# Designing an antibody against a plant SAM domain

An arginine stands near the end of a helix on this target, a SAM domain-containing protein from flowering plants (Mesangiospermae), beside an aspartate and a patch of leucines and glutamines. The binder is an antibody Fv. All structures here are predictions, and each effect on binding is a model's judgment of the interface, not a measurement.

Target: MIGQKFSKPQSEDTYYSRTRSMLQQLGLQKYEKNFKKGLLTDQTLPLLTDSALRDVKIPPGPRLLILDQIKRDPELVQAK

Starting design: VH: QVQLVQSGAEVKKPGASVKVSCKASGYTFTDYYIHWVRQAPGQGLEWMGWIYPKIGVTNYAQKFQGRVTMTRDTSISTAYMELSRLRSDDTAVYYCARNLDHSSVLYLLTLAYWGQGTLVTVSS VL: DIQMTQSPSSLSASVGDRVTITCRASQSISSNLNWYQQKPGKAPKLLIYAASSLQSGVPSRFSGSGSGTDFTLTISSLQPEDFATYYCQQSFSAPATFGQGTKVEIK

Predicted complex (target, then binder):
């Protein structure tokens, strides 16, 4: 038996940190799982579209709030 | 110079509705959230919800879901809160308030500027 | 929803005293904690946001500290105009929730 690898991938939560904070502020925290299921990470925030958010089953009102917040908050989309 | 000016006090009977207005000046009305917070006599502060005037989307505290409607008229920079099926325990001062910062989401729930309050008395 | 609990519910103090009010959240809110002052018949006034940031126009005798679940508002030298009720409020997630208030009375 080959020895166990000491590899600990970074928590999935580190890829969604800014997204989670935004959703909590907007009262949309229940949609965090939709982002995760669609792999819509913090890195994808500048590329998000209405159709991408619809494909992960986010309702129209929430989609408008999310897209508006991304548009107005450059630190949310560029904080890498 | 930010001002939120609310409509005057109201006396209502149980079962009625009330609509309180909040006229904003000194800033771009569509860039900020308007929150509604109430305070029963001698009691603490209770968040009711917010409206985002740019797009008209709302978020209500679950306690008020189904009885509260928040609207706005962007042409006159005015937000409205309507509470229906009033009962005596809805007697309170109702405040509108604006969040601190227009761009950062971190301050969406930070209530930096407040209206003067509107007393709504519900008596049988 | 995140519950906010203040202590004490009221206190009496003399002008010049150091006053401390505490606030506890039912879960970690990081530094997303605001403090408001309310005088009778007036709207609340934002004093401190983000646990420790002083709002413009607020005297430097007011300060805030804490993160996680435990937060403190301090008035370093109480003035007659500080007679008021103080509220904490979490700004971490909607719905916004307030502590029940702390009434500060001058002896």
């Amino acid at each position: 038996m080959i020895g166990q690898k000491f590899s600990k991938p970074q928590s999935e939560d580190t890829y969604y940190s800014r997204t989670r904070s935004m959703l909590q502020q907007l009262g949309l925290q229940k949609y965090e799982k939709n982002f995760k299921k669609g792999l819509l990470t913090d890195q994808t925030l500048p590329l998000l579209t209405d159709s991408a958010l619809r494909d992960v089953k986010i309702p129209p009102g929430p989609r408008l709030l999310i897209l508006d917040q991304i548009k107005r908050d450059p630190e949310l989309v560029q904080a890498k | 110079q930010v001002q939120l000016v609310q409509s005057g006090a109201e006396v209502k009977k149980p079962g009625a509705s009330v609509k309180v207005s909040c006229k904003a000046s000194g800033y771009t009305f569509t860039d900020y959230y308007i929150h509604w917070v109430r305070q029963a006599p001698g009691q603490g502060l209770e968040w009711m919800g917010w409206i985002y005037p740019k797009i008209g989307v709302t978020n209500y505290a679950q306690k008020f879901q189904g009885r509260v409607t928040m609207t706005r008229d962007t042409s006159i920079s005015t937000a409205y809160m309507e509470l229906s099926r009033l009962r005596s325990d809805d007697t309170a001062v109702y405040y509108c308030a604006r969040n601190l910062d227009h761009s950062s989401v971190l301050y969406l729930l930070t209530l930096a500027y407040w209206g003067q309050g509107t007393l709504v008395t519900v008596s049988s | 929803d995140i519950q906010m609990t203040q202590s004490p519910s009221s206190l009496s103090a003399s002008v010049g005293d150091r006053v401390t009010i505490t606030c506890r959240a039912s879960q970690s809110i990081s530094s997303n904690l605001n403090w408001y002052q309310q005088k009778p018949g007036k709207a609340p006034k934002l004093l401190i946001y983000a646990a420790s940031s002083l709002q413009s126009g607020v005297p430097s005798r007011f300060s805030g500290s804490g993160s996680g679940t435990d937060f403190t508002l301090t008035i370093s030298s109480l003035q007659p105009e500080d007679f008021a009720t103080y509220y904490c409020q979490q700004s971490f997630s909607a719905p916004a929730t307030f502590g029940q208030g702390t009434k500060v009375e001058i002896k």

Numbering runs sequentially along each chain. Binder residues are marked VH or VL; unmarked residues belong to the target. Each step modifies the best design so far and is compared with it.

## Step 1: VH S to F at position 104, VL S to T at position 93

VH S104 grazes Q69 and D73, and VL S93 packs on Q24. Do larger side chains help?

Result: The pair is computed to be unfavorable and is dropped. VH F104 lies against E75, while VL T93 adds hydrogen bonds to Q29 and the Q24 backbone. Those gains do not explain the decline, though a hydrophobic ring may suit an acidic neighbor poorly.

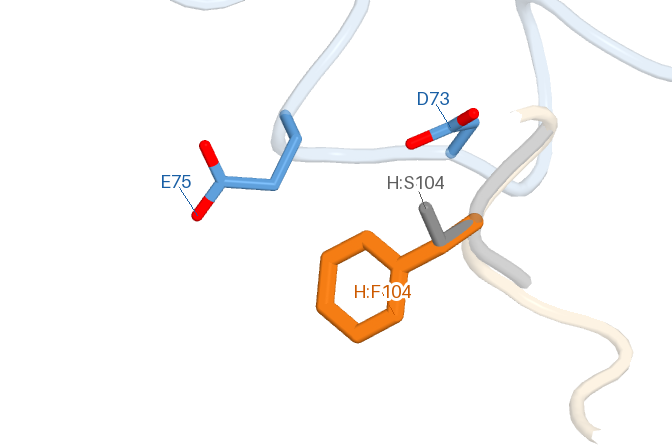
VH S to F at position 104 near D73 and E75, with the old side chain gray, the new one orange and target residues blue. Throughout, dashed lines are the polar contacts of just the one model drawn; only those that persist from model to model count as bonds in the text.

## Step 2: VH L to I at position 109, VL F to Y at position 92

VH L109 rests on Q25. VL F92 packs on Q24 and bonds to Q25 through its backbone. Do conservative replacements matter?

Result: The computed effect is neutral, and neither is kept. VH I109 only brushes Q25, and VL Y92 repeats the old contacts.

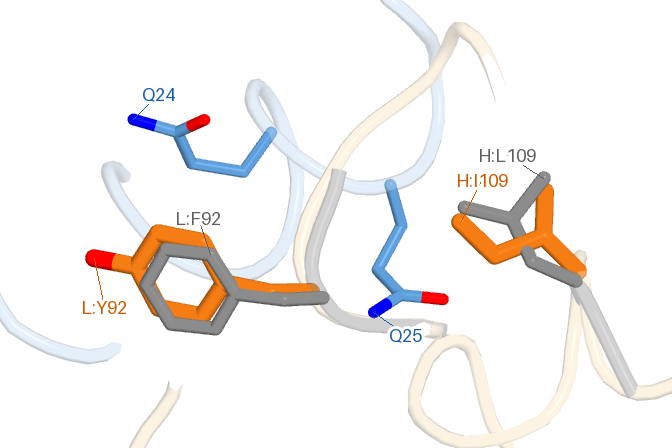
The replacements at VL 92 and VH 109, with Q24 and Q25.

## Step 3: VH N to L at position 59, VH L to I at position 109, VL S to D at position 91

VH N59 skims L26 and G27, VH L109 packs on Q25, and the VL S91 backbone bonds to Q25. How does this trio fare?

Result: By the model, it is less likely to bind and is set aside. The edited positions keep their contacts, but VH S103 loses its bond to Q69 and VL S93 its packing on Q24, suggesting a small shift in fit.

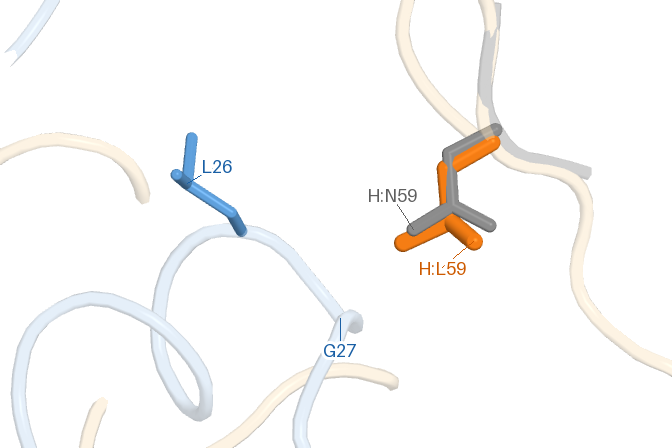
VH N to L at position 59, beside L26 and G27.

## Step 4: VH Y to I at position 52, VL F to K at position 92

VH Y52 packs on L65 and D68 and hydrogen-bonds to D68 and R72. VL F92 touches Q24 and Q25. What happens without these rings?

Result: The change is computed to be strongly unfavorable and is discarded. The model finds no reliable placement. Losing the well-connected tyrosine is a plausible cause, though the lysine may contribute.

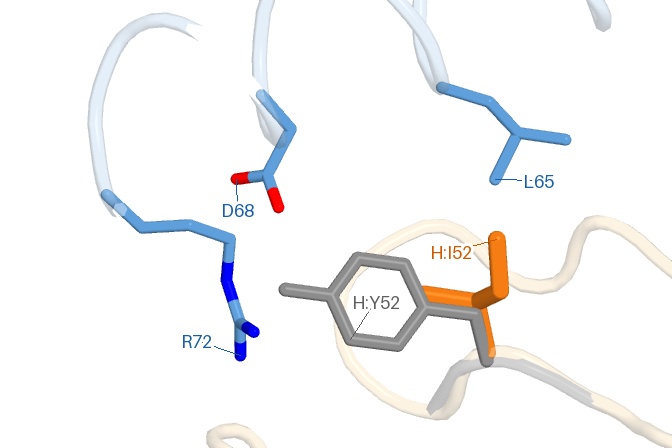
VH Y to I at position 52, overlaid on the earlier pose with L65, D68 and R72.

## Step 5: VH Y to T at position 33, VL F to H at position 92

VH Y33 lightly touches L26, L65 and Q69, while VL F92 sits against Q24. Can smaller polar residues serve?

Result: This variant is far less likely to bind, by the model, and is dropped. Its docking is uncertain. VH Y33 may support neighboring loops, but the replacements cannot be separated.

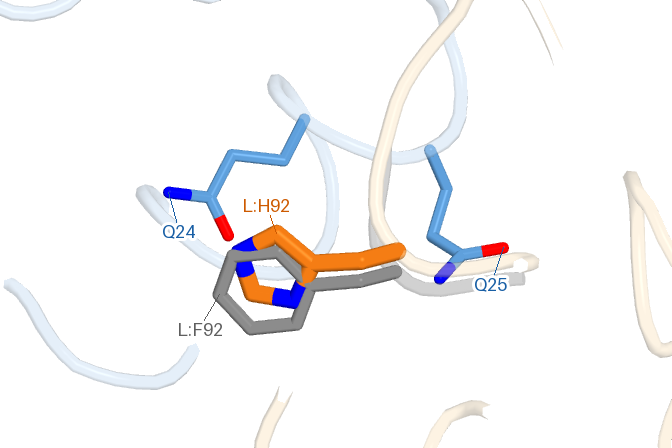
VL F to H at position 92, overlaid on the earlier pose with Q24 and Q25.

## Step 6: VH V to Y at position 105, VH L to Y at position 108

VH V105 nestles among M22, Q25 and Q69, its backbone bonded to D73. VH L108 packs on L26. What do two tyrosines offer?

Result: They are computed to be highly unfavorable and are not kept. No dependable complex emerges, perhaps because one or both rings crowd space suited to aliphatic side chains.

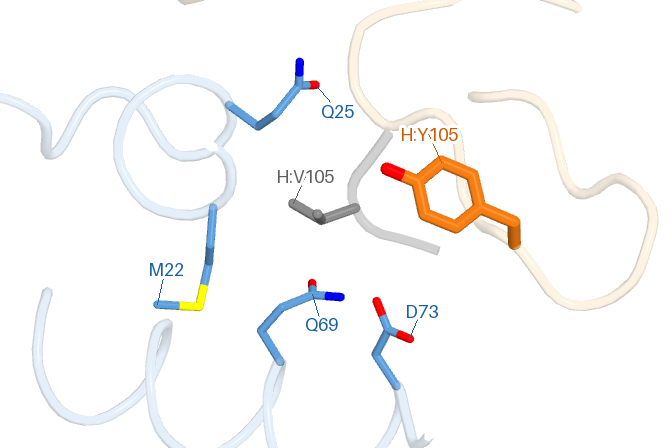
VH V to Y at position 105, overlaid on the earlier pose with M22, Q25, Q69 and D73.

## Step 7: VH V to I at position 57, VH L to H at position 106

VH V57 packs on L65, and VH L106 grazes S21 and Q25. What follows from an extra carbon and a polar ring?

Result: The pair is computed to be favorable, and both carry forward. VH I57 reaches G61, L64 and L65, while VH H106 stays peripheral and VH D31 loses its bond to R72. Fuller hydrophobic packing may explain the gain.

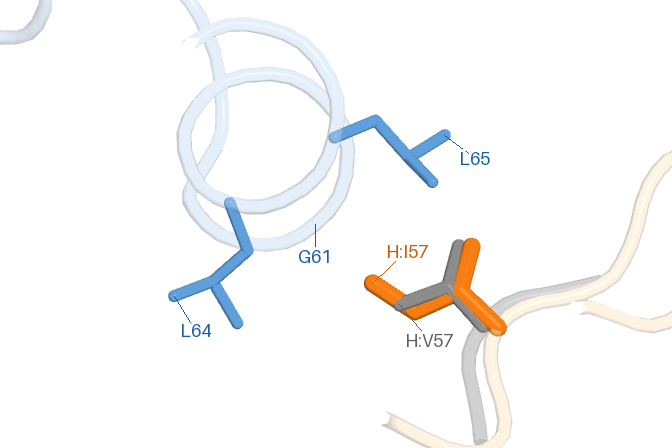
VH V to I at position 57, with G61, L64 and L65.

## Step 8: VH Y to Q at position 52, VL F to Y at position 92, VL A to E at position 94

VH Y52 engages L65, D68 and R72, and VL F92 meets Q24 and Q25. The VL A94 backbone bonds to Q24 and Q29. Does added polarity suit these sites?

Result: The model rates binding much less likely, so all three are dropped. It cannot settle on a pose. Since VL Y92 was tolerated in step 2, suspicion falls on the other two.

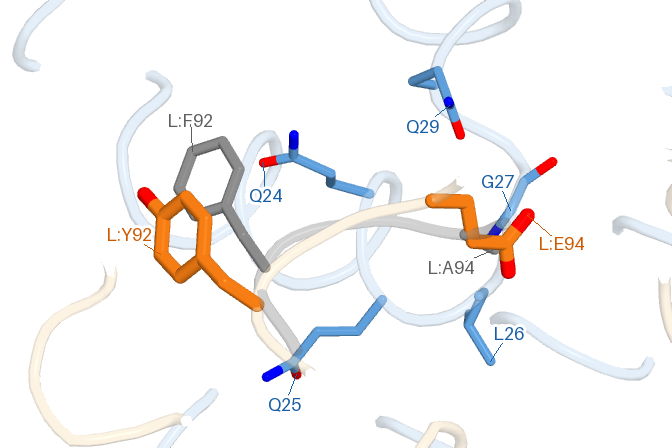
The replacements at VL 94 and VL 92, with Q24, Q25, L26, G27 and Q29.

## Step 9: VH H to R at position 102, VL F to S at position 92

The VH H102 backbone bonds to R72, and VL F92 still packs on Q24. How do a positive charge and a small side chain fare?

Result: By the model, this design is more likely to bind, and both replacements stay. Their backbone bonds persist, though VL S92 gives up the Q24 packing. VH D31 regains R72, VH K54 moves away from that like charge, and VH I57 leaves L64. Better accommodation of R72 may be the reason.

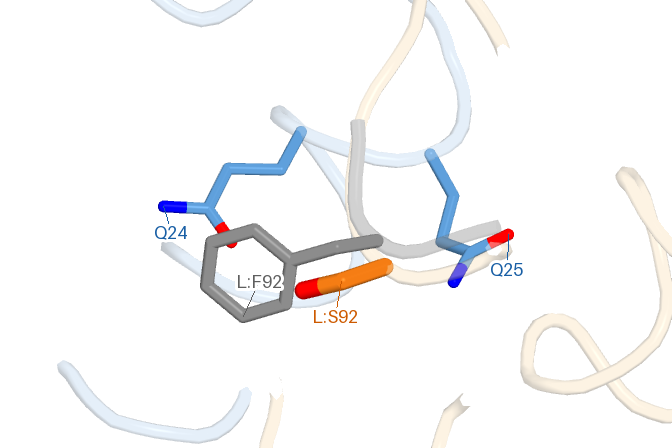
VL F to S at position 92, with Q24 and Q25.

## Step 10: VH W to Y at position 50, VH I to L at position 55, VH S to N at position 103

VH W50 covers L26 and L65, VH I55 touches L64, and the VH S103 backbone bonds to Q69. What does reshaping them do?

Result: The set is computed to be favorable and carries forward. VH Y50 leaves L65 but packs on L26 and hydrogen-bonds to its backbone. VH L55 keeps L64, and VH N103 adds packing on R72. VH Y33 settles on L26 and VH I57 regains L64, although VH K54 nears R72 again. The new bond and packing probably share the credit.

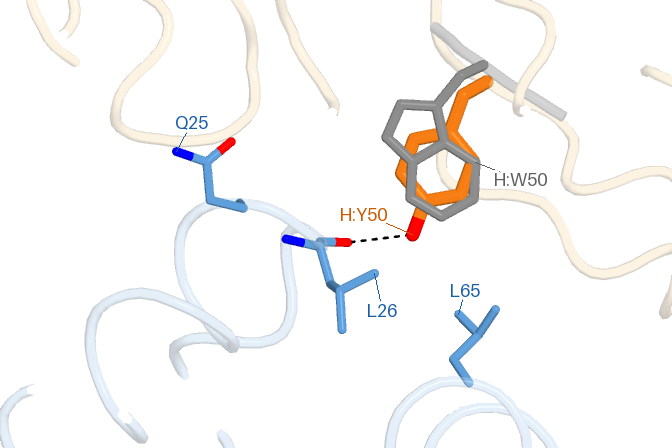
VH W to Y at position 50, with Q25, L26 and L65.

## Step 11: VH I to V at position 57, VH V to I at position 105

VH I57 spans G61, L64 and L65, while VH V105 packs on M22, Q25 and Q69. Does moving a carbon between them matter?

Result: Predicted binding is about unchanged, so neither stays. VH V57 loses L64 and VH I105 gains L26, possibly an even trade.

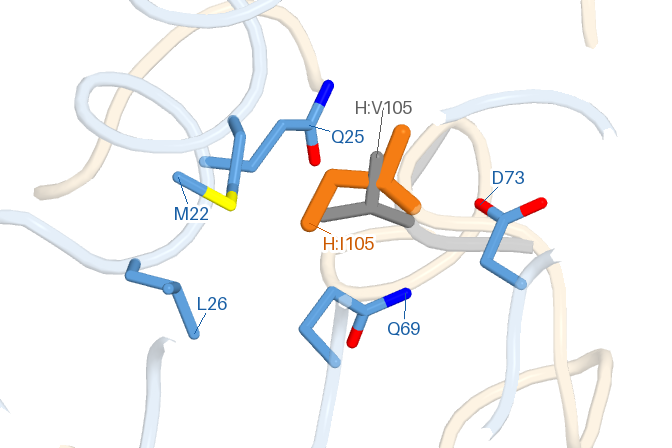
VH V to I at position 105, with M22, Q25, L26, Q69 and D73.

## Step 12: VH I to V at position 57, VH N to K at position 103

VH I57 covers G61, L64 and L65. VH N103 bonds to Q69 and leans on R72. What if valine comes paired with lysine?

Result: The model sees little difference, and the pair is left behind. Both positions keep their contacts, suggesting that isoleucine at VH 57 is not essential here.

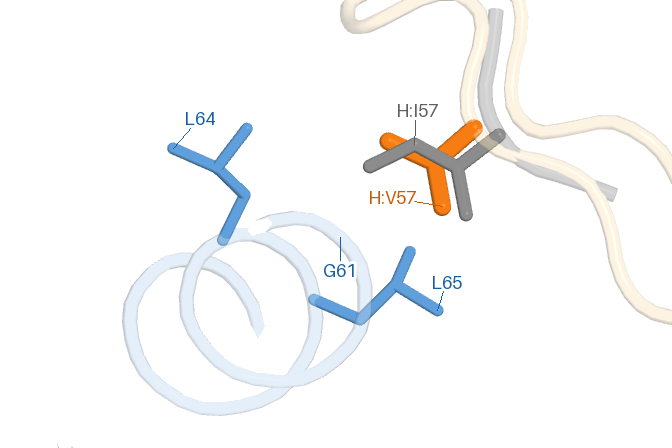
VH I to V at position 57, with G61, L64 and L65.

## Step 13: VH N to K at position 103, VH H to L at position 106

VH N103 contacts Q69 and R72, while VH H106 skims S21, Q25 and E75. Do lysine and leucine change the picture?

Result: The pair is computed to be neutral and is not adopted. VH K103 loses the R72 packing but retains its backbone bond, which needs no particular side chain. VH L106 merely brushes Q25.

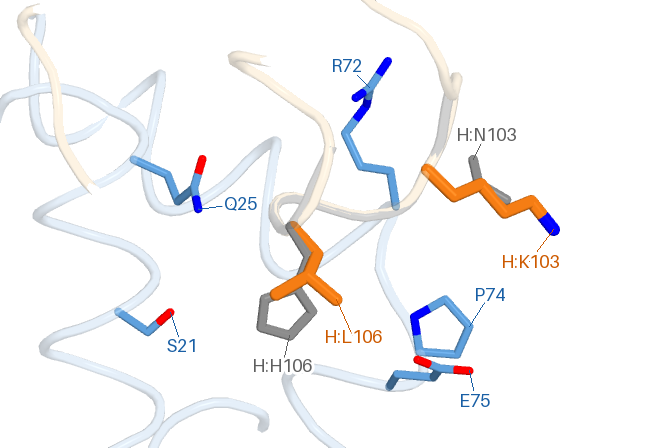
The replacements at VH 103 and VH 106, with S21, Q25, R72, P74 and E75.

## Step 14: VH Y to R at position 52, VL S to P at position 93

VH Y52 bridges L65, D68 and R72. VL S93 packs on Q24 and now bonds to Q29. How do arginine and proline compare?

Result: Binding becomes far less likely, by the model, and both are discarded. No trustworthy pose remains. Arginine could repel R72, and proline could distort the VL loop.

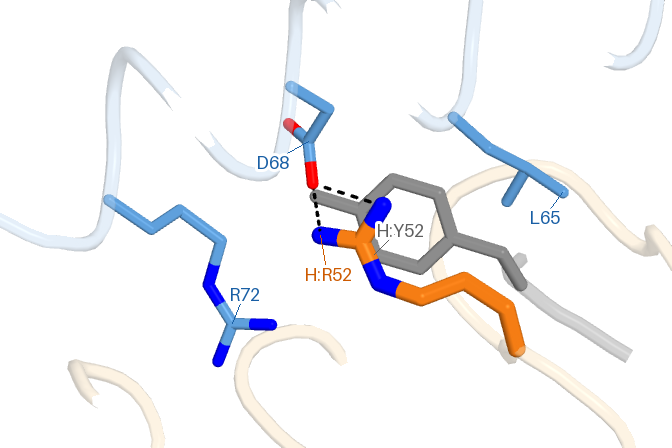
VH Y to R at position 52, with L65, D68 and R72.

## Step 15: VH Y to F at position 52, VL S to N at position 92

VH Y52 hydrogen-bonds to D68 and R72, while VL S92 now only grazes Q24 and Q25. Does the tyrosine's hydroxyl matter?

Result: The computed effect is roughly neutral, and neither is retained. VH F52 packs on L65, D68 and R72 without those bonds, and the VL N92 backbone bonds to Q25. Alongside steps 4, 8 and 14, this suggests the ring matters more than its hydroxyl.

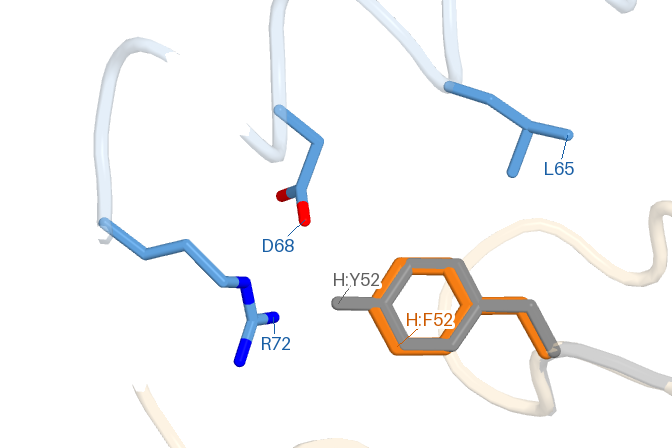
VH Y to F at position 52, with L65, D68 and R72.

## Step 16: VH N to G at position 59, VH S to N at position 104

VH N59 now hydrogen-bonds to the backbone of L26 and G27, and VH S104 grazes Q69 and D73. What does moving the amide achieve?

Result: It is computed to be unfavorable and is dropped. The antibody docks differently, with VH G59 brushing L47 and VH N104 making no lasting contact. The lost bonds may have helped hold the orientation.

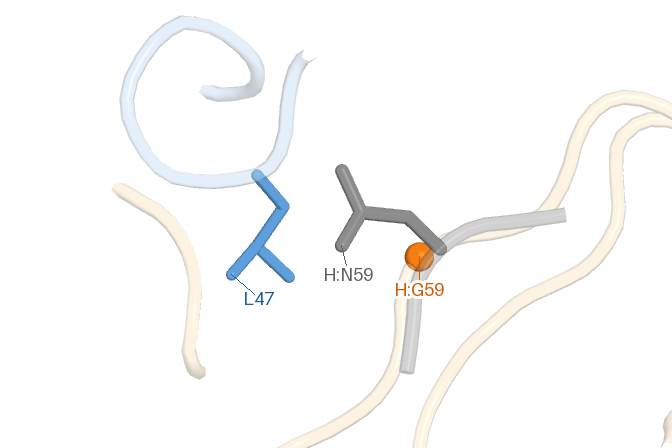
VH N to G at position 59 near L47, with the old binder overlaid on the new pose.

## What this target wants

The best design combines steps 7, 9 and 10. By the model, it is far more likely to bind than the start, and its interface is confidently predicted.

Final design: VH: QVQLVQSGAEVKKPGASVKVSCKASGYTFTDYYIHWVRQAPGQGLEWMGYIYPKLGITNYAQKFQGRVTMTRDTSISTAYMELSRLRSDDTAVYYCARNLDRNSVHYLLTLAYWGQGTLVTVSS VL: DIQMTQSPSSLSASVGDRVTITCRASQSISSNLNWYQQKPGKAPKLLIYAASSLQSGVPSRFSGSGSGTDFTLTISSLQPEDFATYYCQQSSSAPATFGQGTKVEIK

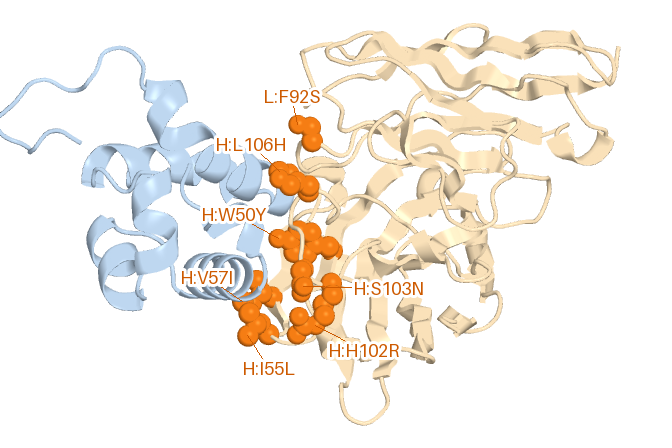
The final complex, target pale blue and binder pale orange, with changed side chains as orange spheres.

The predictions favor an aromatic ring at VH 52 against L65, D68 and R72, with VH K54 forming a salt bridge to D68. They favor aliphatic side chains at VH 55 and 57 over the L64 and L65 patch, and valine or isoleucine at VH 105 near M22. Around L26, the preferred design packs VH Y33, Y50 and L108, while VH Y50 and N59 bond to the target's backbone.

Binder backbone supplies many other bonds: VH 31, 102, 103 and 105 reach Q69, R72 and D73, and VL 91 and 94 hold Q24, Q25 and Q29. VH 103, VH 106 and VL 92 accept some variety.

The predictions discourage removing the rings at VH 33 or 52, placing tyrosines at both VH 105 and 108, replacing VH N59, and enlarging VH S104. Each of these was tried in combination, so individual blame remains an inference.